An antibody Fv against a PTS EIIB domain

The target was a PTS EIIB type-1 domain-containing protein, from the bacterial phosphotransferase system of sugar uptake. The binder was an antibody Fv, with heavy (HC) and light (LC) chains numbered sequentially. All structures and outcomes here were computed, and none was tested by experiment.

Target sequence: MSQAQQIVDALGGFDNIVEIEPCITRLRCELEDASVVDEAALKSAGAHGVLVMGDTVQVIVGPNADNISEDIEDLR

Starting design: VH: EVQLVESGGGLVQPGGSLRLSCAASGFTISTSAVHWVRQAPGKGLEWVAGIIIYQGRTYYADSVKGRFTISADTSKNTAYLQMNSLRAEDTAVYYCARGRPHQRRIFDYWGQGTLVTVSS VL: DIQMTQSPSSLSASVGDRVTITCRASQDIDDYLAWYQQKPGKAPKLLISWANTLESGVPSRFSGSGSGTDFTLTISSLQPEDFATYYCQQTLNKSPTFGQGTKVEIK

This is the structural model for those sequences.
């Protein structure tokens, strides 16, 4: 399973993901329901940190954030 | 040039209905988000509703939930706000605004607004 | 809901003055904040996104700062065309909310 697919699954799947925007080392994710986020799965997929704030989640993935974001959008 | 033009405002009695239109040009709403934001006379801005059109996702402020419906017709490049069970406190200028492509809760282009007056 | 509180409600200043408007969120919103300018009889105009990112075409005398709960809009040298009401907006959740506005009057 690709890193991109692992991140999508940990965020609750595409039905839960409204938008993902890369910002330097972070994926800024807008979700329908942030309570379903699996932080342990995100860390297993290579995330260095996870910030859950309301219905948004920031996933710190390092300098490849742009590439990971593109890989995720390609899975749609 | 991105433009949004609201129409359909007017005078209506309490309990009545109106449908507002937001005609877009210079961009395709099907790949965008459109919001309604209102401003009562002499008051501040209040977000009312939003639609992310290609996802079919709609969101409403608690003050209008169950009474207002946001929708879009991509063939006309137009968004709508159906307002039912109108109350005096719904009196406002209603703006439509574009949500940015990647930050859909930030409004980068606004129409000039249409006035809705709810009065007995 | 996330409540946004602006201060002051209004102010008067002279051309050339440095003007500071503050916005406080009722909870941590990180940098999910935008600033808008609204002139009388006109629609709002986006000035700043992500708390401190100046939008294209906005004069460089405008700047934003802050994160978390406390945010500031600064006009470094007030111009006559800056007479307007300024609004902050949180963009963190599904129900974006605005501050009540700050009216800036030119003496």
């Amino acid at each position: 399973m690709s890193q991109a697919q692992q991140i999508v699954d940990a965020l609750g799947g595409f039905d839960n993901i409204v938008e993902i925007e890369p910002c330097i080392t972070r994926l800024r994710c807008e979700l329908e329901d942030a309570s379903v986020v699996d932080e342990a799965a995100l860390k297993s997929a290579g995330a260095h940190g996870v910030l859950v704030m309301g219905d948004t989640v920031q996933v710190i993935v390092g300098p490849n954030a742009d590439n990971i974001s593109e890989d995720i959008e390609d899975l749609r | 040039e991105v433009q949004l033009v609201e129409s359909g405002g007017g005078l209506v009695q309490p309990g009545g209905s109106l449908r507002l239109s937001c005609a877009a040009s210079g961009f395709t709403i099907s790949t965008s988000a459109v919001h309604w934001v209102r401003q009562a006379p002499g008051k501040g801005l209040e977000w009312v509703a939003g639609i992310i059109i290609y996802q079919g996702r709609t969101y409403y402020a608690d003050s209008v939930k169950g009474r207002f419906t946001i929708s879009a017709d991509t063939s006309k490049n137009t968004a709508y706000l159906q307002m039912n069970s109108l109350r005096a406190e719904d009196t406002a200028v209603y703006y439509c605004a574009r949500g940015r492509p990647h930050q859909r809760r930030i409004f980068d282009y606004w129409g000039q607004g249409t006035l809705v007056t709810v009065s007995s | 809901d996330i409540q946004m509180t602006q201060s002051p409600s209004s102010l008067s200043a002279s051309v050339g003055d440095r003007v500071t408007i503050t916005c406080r969120a009722s909870q941590d919103i990180d940098d999910y904040l935008a600033w808008y300018q609204q002139k009388p009889g006109k629609a709002p105009k986006l000035l700043i996104s992500w708390a401190n990112t100046l939008e294209s075409g906005v004069p460089s005398r405008f700047s934003g700062s802050g994160s978390g709960t406390d945010f500031t809009l600064t006009i470094s040298s007030l111009q006559p065309e800056d007479f307007a009401t300024y609004y902050c907006q949180q963009t963190l959740n599904k129900s974006p909310t605005f501050g009540q506005g700050t009216k800036v009057e030119i003496k």

The target site lay mostly on strands and loops. It offered acids (Glu19, Glu21, Glu30, Glu32, Asp55), bases (Arg26, Arg28) and uncharged side chains (Val18, Met53, Thr56, Gln58). Below, binder residues carry HC or LC, and unlabelled residues belong to the target. The starting design was the first running best.

The first candidate combined HC Q55L, R57K and R104D with LC Y32H, and the modelled interface deteriorated sharply. HC Gln55 and HC Arg57 had hydrogen-bonded to the target backbone, HC Arg57 and HC Arg104 had paired with Glu32 and Glu19, and LC Tyr32 had rested on Thr56. No reliable placement remained. An aspartate facing Glu19 plausibly turned attraction into repulsion.

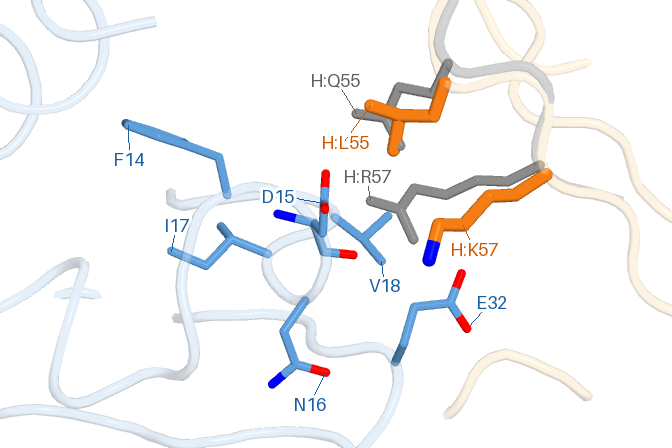
HC R57K and Q55L overlaid on the earlier pose near Asp15, Val18 and Glu32, with old side chains gray, new ones orange and target residues blue. Dashes in these pictures mark polar contacts in a single prediction; only those that persist from model to model count as bonds in the text.

HC R105F with LC D30F, L92M and K94L gave much weaker predicted binding. In CDR-H3, HC Arg105 had formed salt bridges with Glu30 and Asp55, while LC Lys94 in CDR-L3 had paired with Glu32. Hydrophobic side chains cannot replace such bonds, which may be why the binding geometry became uncertain.

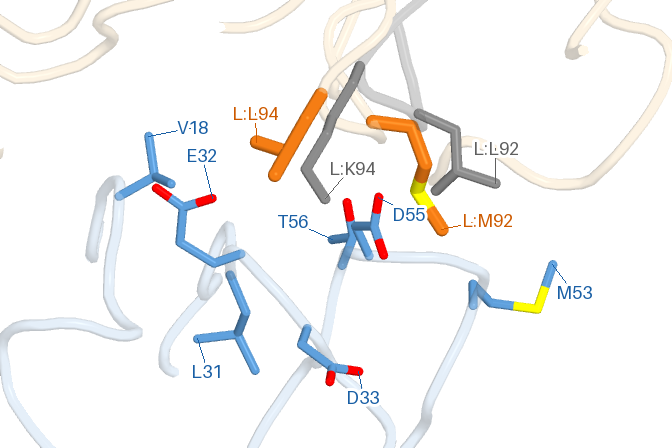
LC K94L and L92M near Glu32, Met53, Asp55 and Thr56.

Next came HC Y59W with LC I29F, L92F and N93D, which left the score about level. HC Trp59 leaned on Val18, giving up the tyrosine's hydrogen bond to Glu32. LC Phe92 covered Met53 and Thr56 as leucine had. CDR-H3 gained hydrogen bonds while CDR-L1 lost contact with Met53, so gains and losses may have cancelled. The starting design stayed.

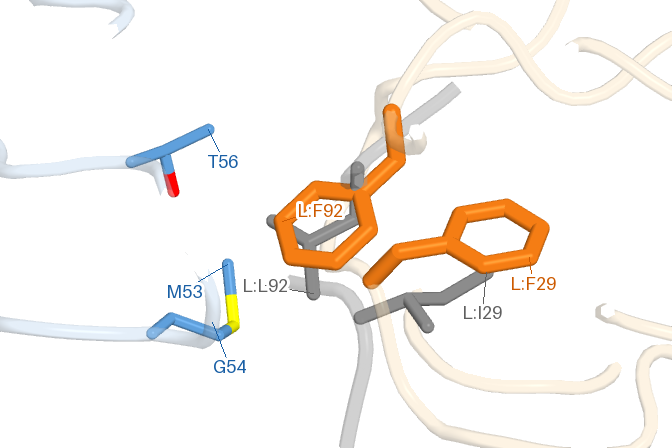
LC L92F and I29F beside Met53, Gly54 and Thr56.

HC P101L and R105Q with LC D30N were expected to hurt badly. HC Pro101 had only grazed Glu19, and LC Asp30 had touched Met53 and hydrogen-bonded to Gln58. The candidate could not be placed with confidence. Glutamine can donate hydrogen bonds, but it lacks the charge HC Arg105 had offered Glu30 and Asp55.

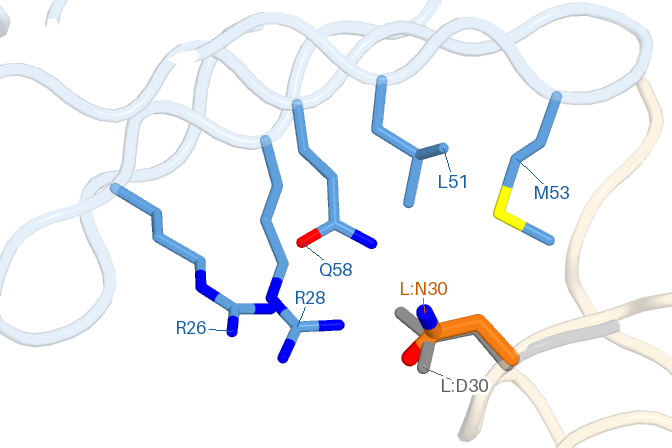
LC D30N near Arg26, Arg28, Met53 and Gln58.

A candidate carrying HC R57K with LC I29R and Y32D was far inferior by the score, and its position was unresolved. Lysine kept the charge of HC Arg57 but not the broad guanidinium group, which can engage partners such as Glu32 and the Asp15 backbone together. LC Tyr32 also lost the ring that had met Thr56, so either swap might have mattered.

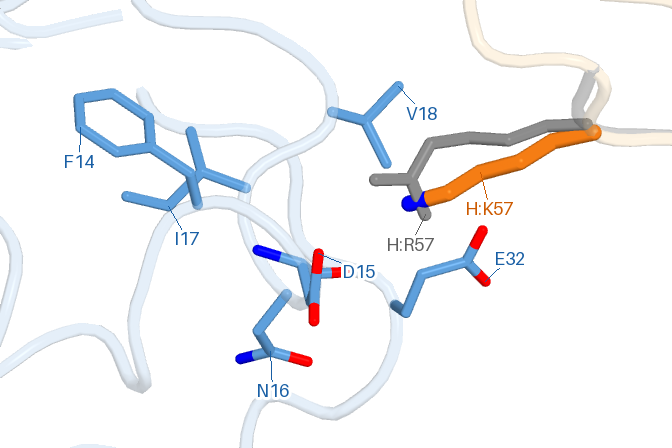
HC R57K overlaid on the earlier pose near Asp15, Val18 and Glu32.

With LC D30E, Y32D and K94L, predicted binding fell steeply and no dependable complex emerged. LC Lys94 had bonded to Glu32 and, through its backbone, to Asp55. Removing its charge while adding an acid at LC 32 probably suited this acidic region poorly.

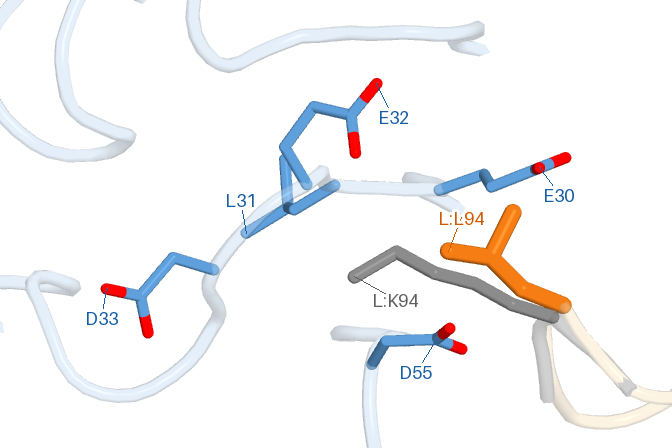
LC K94L overlaid on the earlier pose near Glu32 and Asp55.

HC P101Y with LC D28E and D30R made the modelled interface much worse. Both CDR-L1 aspartates had lain against Met53, and their replacements had no trustworthy placement. An arginine at LC 30 may have been repelled by nearby Arg26 and Arg28.

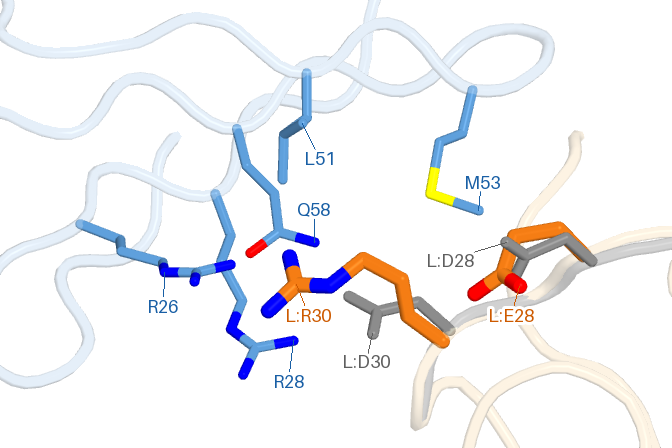
LC D30R and D28E overlaid on the earlier pose near Arg26, Arg28 and Met53.

HC Q103S and R104H with LC P96V improved the modelled interface. HC Gln103 had only brushed Glu19 and Glu21, whereas serine hydrogen-bonded to Glu21 and, through its backbone, to Glu19. HC His104 gave up the arginine's salt bridge but lay against Glu19 and Glu30, hydrogen-bonding to the latter. LC 96 made no lasting contact either way. Shorter polar side chains may have fitted these strand glutamates more closely. This became the running best.

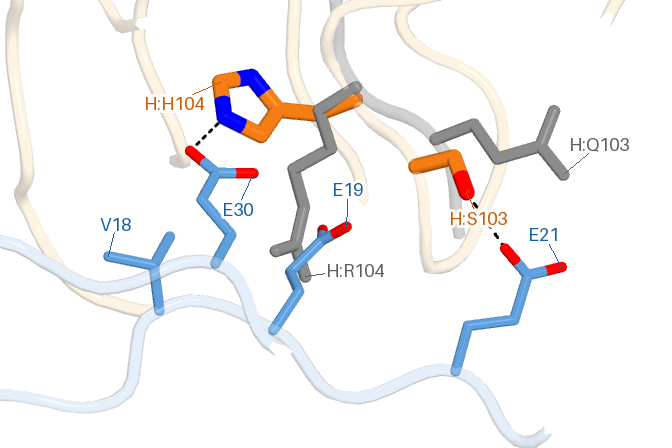
HC R104H and Q103S beside Glu19, Glu21 and Glu30.

The swaps HC H104N and R105Y with LC N93R scored far below that design. HC His104 and HC Arg105 had both held Glu30, and LC Asn93 had touched Asp55. The pose became unreliable, suggesting that a new arginine on the light chain could not make up for the disruption in CDR-H3.

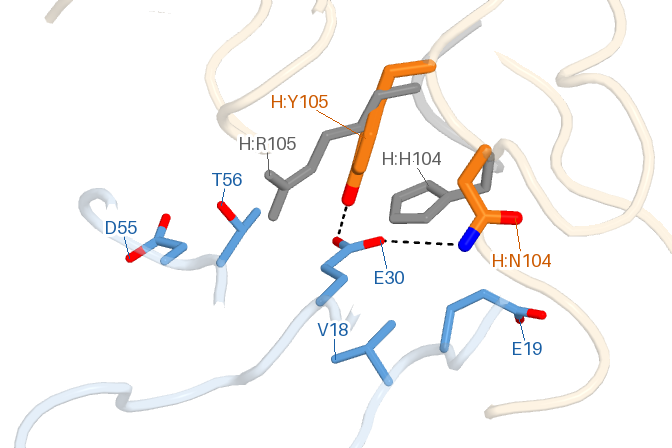
HC H104N and R105Y near Glu19, Glu30 and Asp55.

Predicted binding was also much weaker after HC Y54I with LC L92Y and K94R. LC Arg94 paired with both Glu32 and Asp55. LC Tyr92 hydrogen-bonded to the backbone of Met53 and Gly54 but left Thr56, LC Asp30 came away from Met53, and HC 54 lost its faint touch on Val18. These mixed changes did not explain so large a decline.

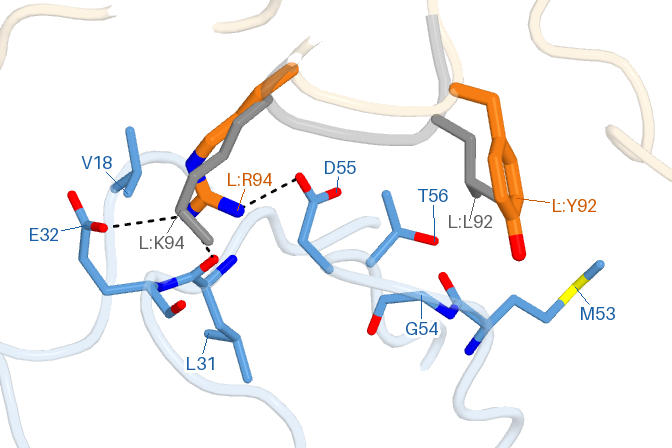
LC K94R and L92Y near Glu32, Met53, Gly54 and Asp55.

Combining HC R57N and S103G with LC D28H and D30E caused a large deterioration of the modelled interface. HC Asn57 hydrogen-bonded to Glu32 but lost the arginine's salt bridge, backbone bonds and contact with Val18. HC Gly103 lost the serine's hydrogen bonds, LC His28 hardly reached Met53, and HC Arg105 let go of Asp55. LC Glu30 gained a salt bridge to Arg26, apparently too little compensation.

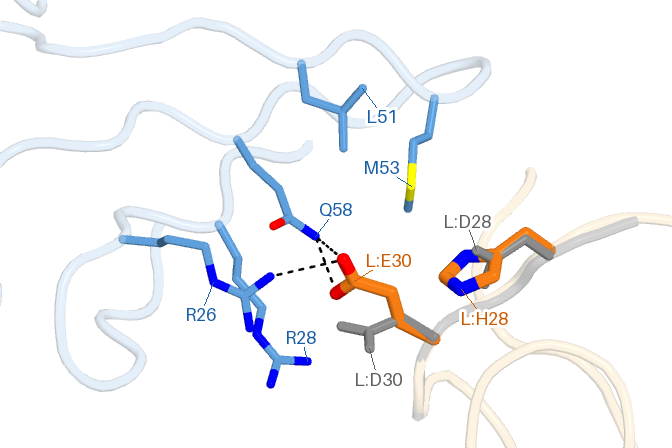
LC D30E and D28H near Arg26, Met53 and Gln58, with the old binder overlaid on the new pose.

HC I52T and R105S with LC N93L were expected to hurt severely. HC Ile52 had scarcely met Val18, and LC Asn93 had rested on Asp55. Serine, short and neutral, could hardly span Glu30 and Asp55 as HC Arg105 had, a likely reason why no convincing pose was found.

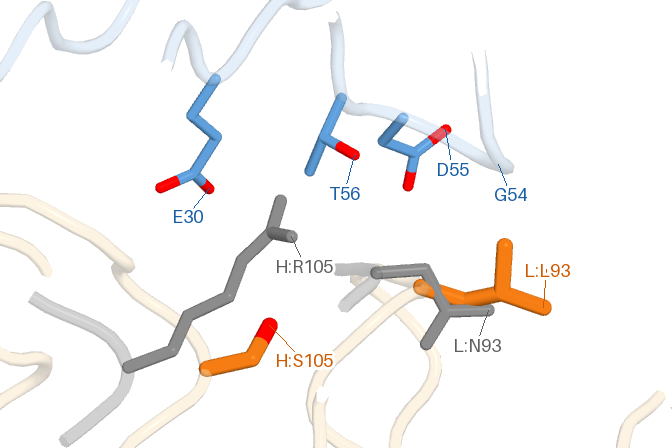
HC R105S and LC N93L near Glu30 and Asp55.

HC R105Q with LC D30W, N93Y and K94W proved far inferior by the score. Both HC Arg105 and LC Lys94 had formed salt bridges to Asp55. Removing them while adding bulky rings probably spoiled both charge pairing and fit, and the placement was again uncertain.

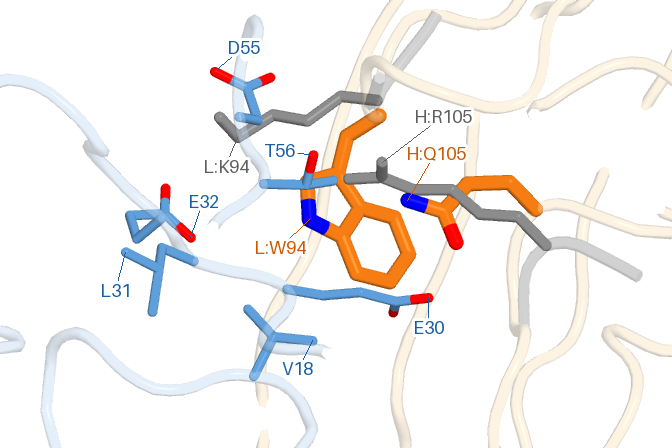
LC K94W and HC R105Q near Glu30, Glu32 and Asp55.

After HC I53P and H102R with LC K94R, predicted binding was stronger. HC Arg102 kept the histidine's contact with Glu21 and added a hydrogen bond to Ser69, while HC 53 stayed off the target. LC Arg94 retained the Asp55 salt bridge and added bonds to the Glu32 side chain and Leu31 backbone. That looked favorable, although the same swap had appeared in a poor candidate and could not be credited alone. All three were carried forward.

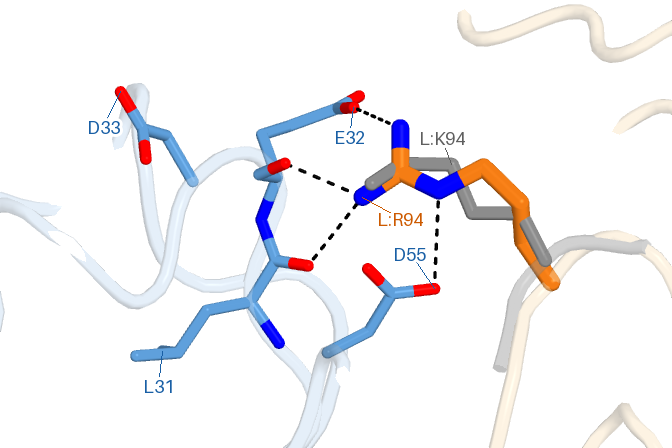
LC K94R beside Leu31, Glu32 and Asp55.

HC P101K with LC L92V and V96P was inferior to the new running best by the score. HC Lys101 just reached Glu19, and LC Val92 kept the leucine's contacts with Met53 and Thr56. Elsewhere, a backbone bond to Glu19 moved from HC His104 to HC Arg102, and LC Tyr32 replaced LC Asp28 against Met53. The restored LC Pro96 made no steady contact, so any effect was presumably indirect.

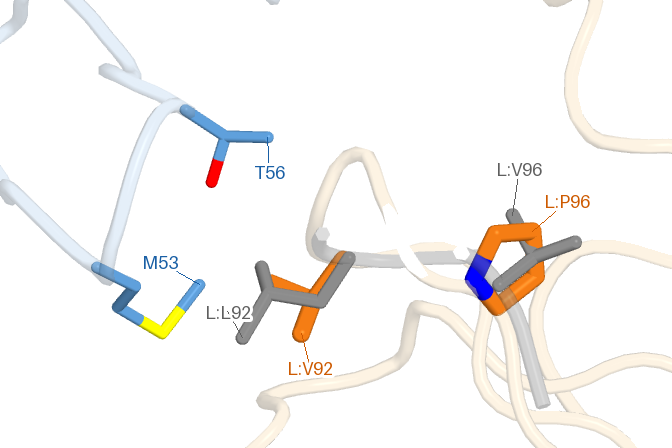
LC L92V and V96P, shown with Met53 and Thr56.

HC S32Y and P101K with LC T91Y and L92V were expected to help. LC Val92 stayed against Met53 and now hydrogen-bonded to Thr56 through its backbone. LC Asp30 gained a salt bridge to Arg26, while HC Arg102 lost Ser69 and HC His104 eased off Glu19. Neither new tyrosine held the target. Since HC P101K and LC L92V were shared with the preceding candidate, the difference lay in the tyrosines, the retained LC Val96, or both, perhaps through loop shape. This became the running best.

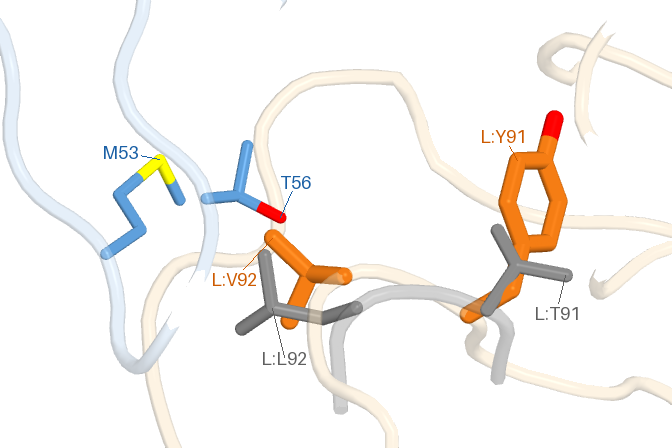
LC L92V and T91Y, shown with Met53 and Thr56.

HC R57W and K101D with LC Y32F weakened predicted binding greatly, leaving no credible pose. Tryptophan could not reproduce the salt bridge from HC Arg57 to Glu32, and HC Asp101 put an acid near Glu19. LC Tyr32, which had lain against Thr56 and Gln58, lost only its hydroxyl, but its share was not separable.

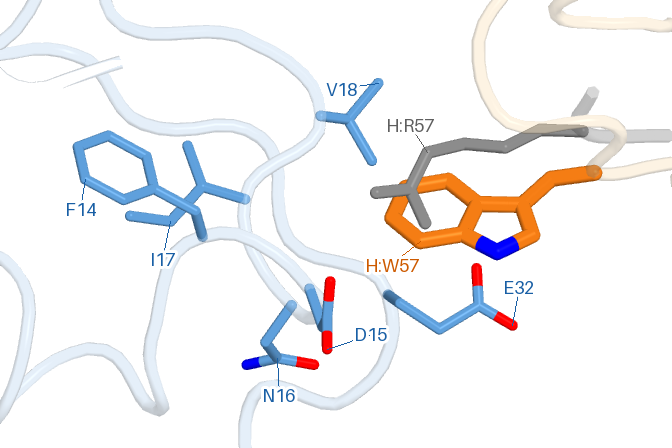
HC R57W near Asp15, Val18 and Glu32.

The best design overall carried HC S32Y, I53P, P101K, H102R, Q103S and R104H with LC T91Y, L92V, K94R and P96V. It was far superior to the start by the score, and its interface was confidently modelled.

Final design: VH: EVQLVESGGGLVQPGGSLRLSCAASGFTISTYAVHWVRQAPGKGLEWVAGIIPYQGRTYYADSVKGRFTISADTSKNTAYLQMNSLRAEDTAVYYCARGRKRSHRIFDYWGQGTLVTVSS VL: DIQMTQSPSSLSASVGDRVTITCRASQDIDDYLAWYQQKPGKAPKLLISWANTLESGVPSRFSGSGSGTDFTLTISSLQPEDFATYYCQQYVNRSVTFGQGTKVEIK

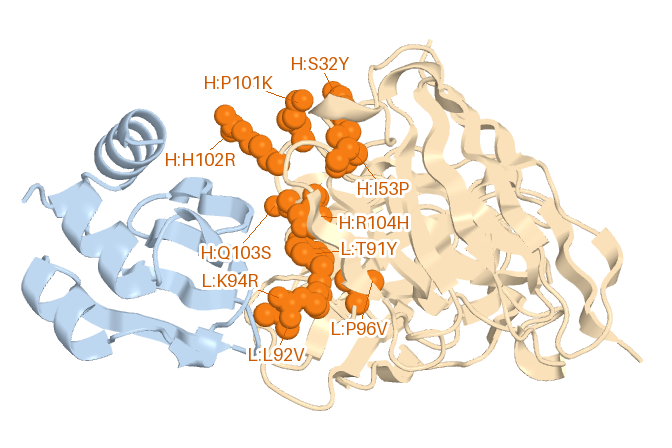
The final complex, with the target pale blue, the binder pale orange and side chains that differ from the start as orange spheres.

The predictions favored positive side chains facing the target's acids: HC Arg57 at Glu32, HC Arg105 between Glu30 and Asp55, and arginine or lysine at LC 94 beside Asp55. Along Glu19, Glu21 and Glu30, they favored HC Arg102 followed by the compact hydrogen-bonding pair HC Ser103 and HC His104. The basic patch was matched by acids, LC Asp30 at Arg26 and LC Asp31 at Arg28, with LC Trp50 also against Arg28. Uncharged contacts completed the interface, with HC Gln55 at Val18, LC Tyr32 over Thr56 and Gln58, and a hydrophobic LC 92 on Met53.

The predictions argued against replacing HC Arg57, HC Arg105, LC Asp30 or LC Tyr32, removing the charge at LC 94, or putting acids near Glu19. Every candidate that did so fared much worse, though always with other swaps, so these cautions rest on recurring patterns and no position was tested alone.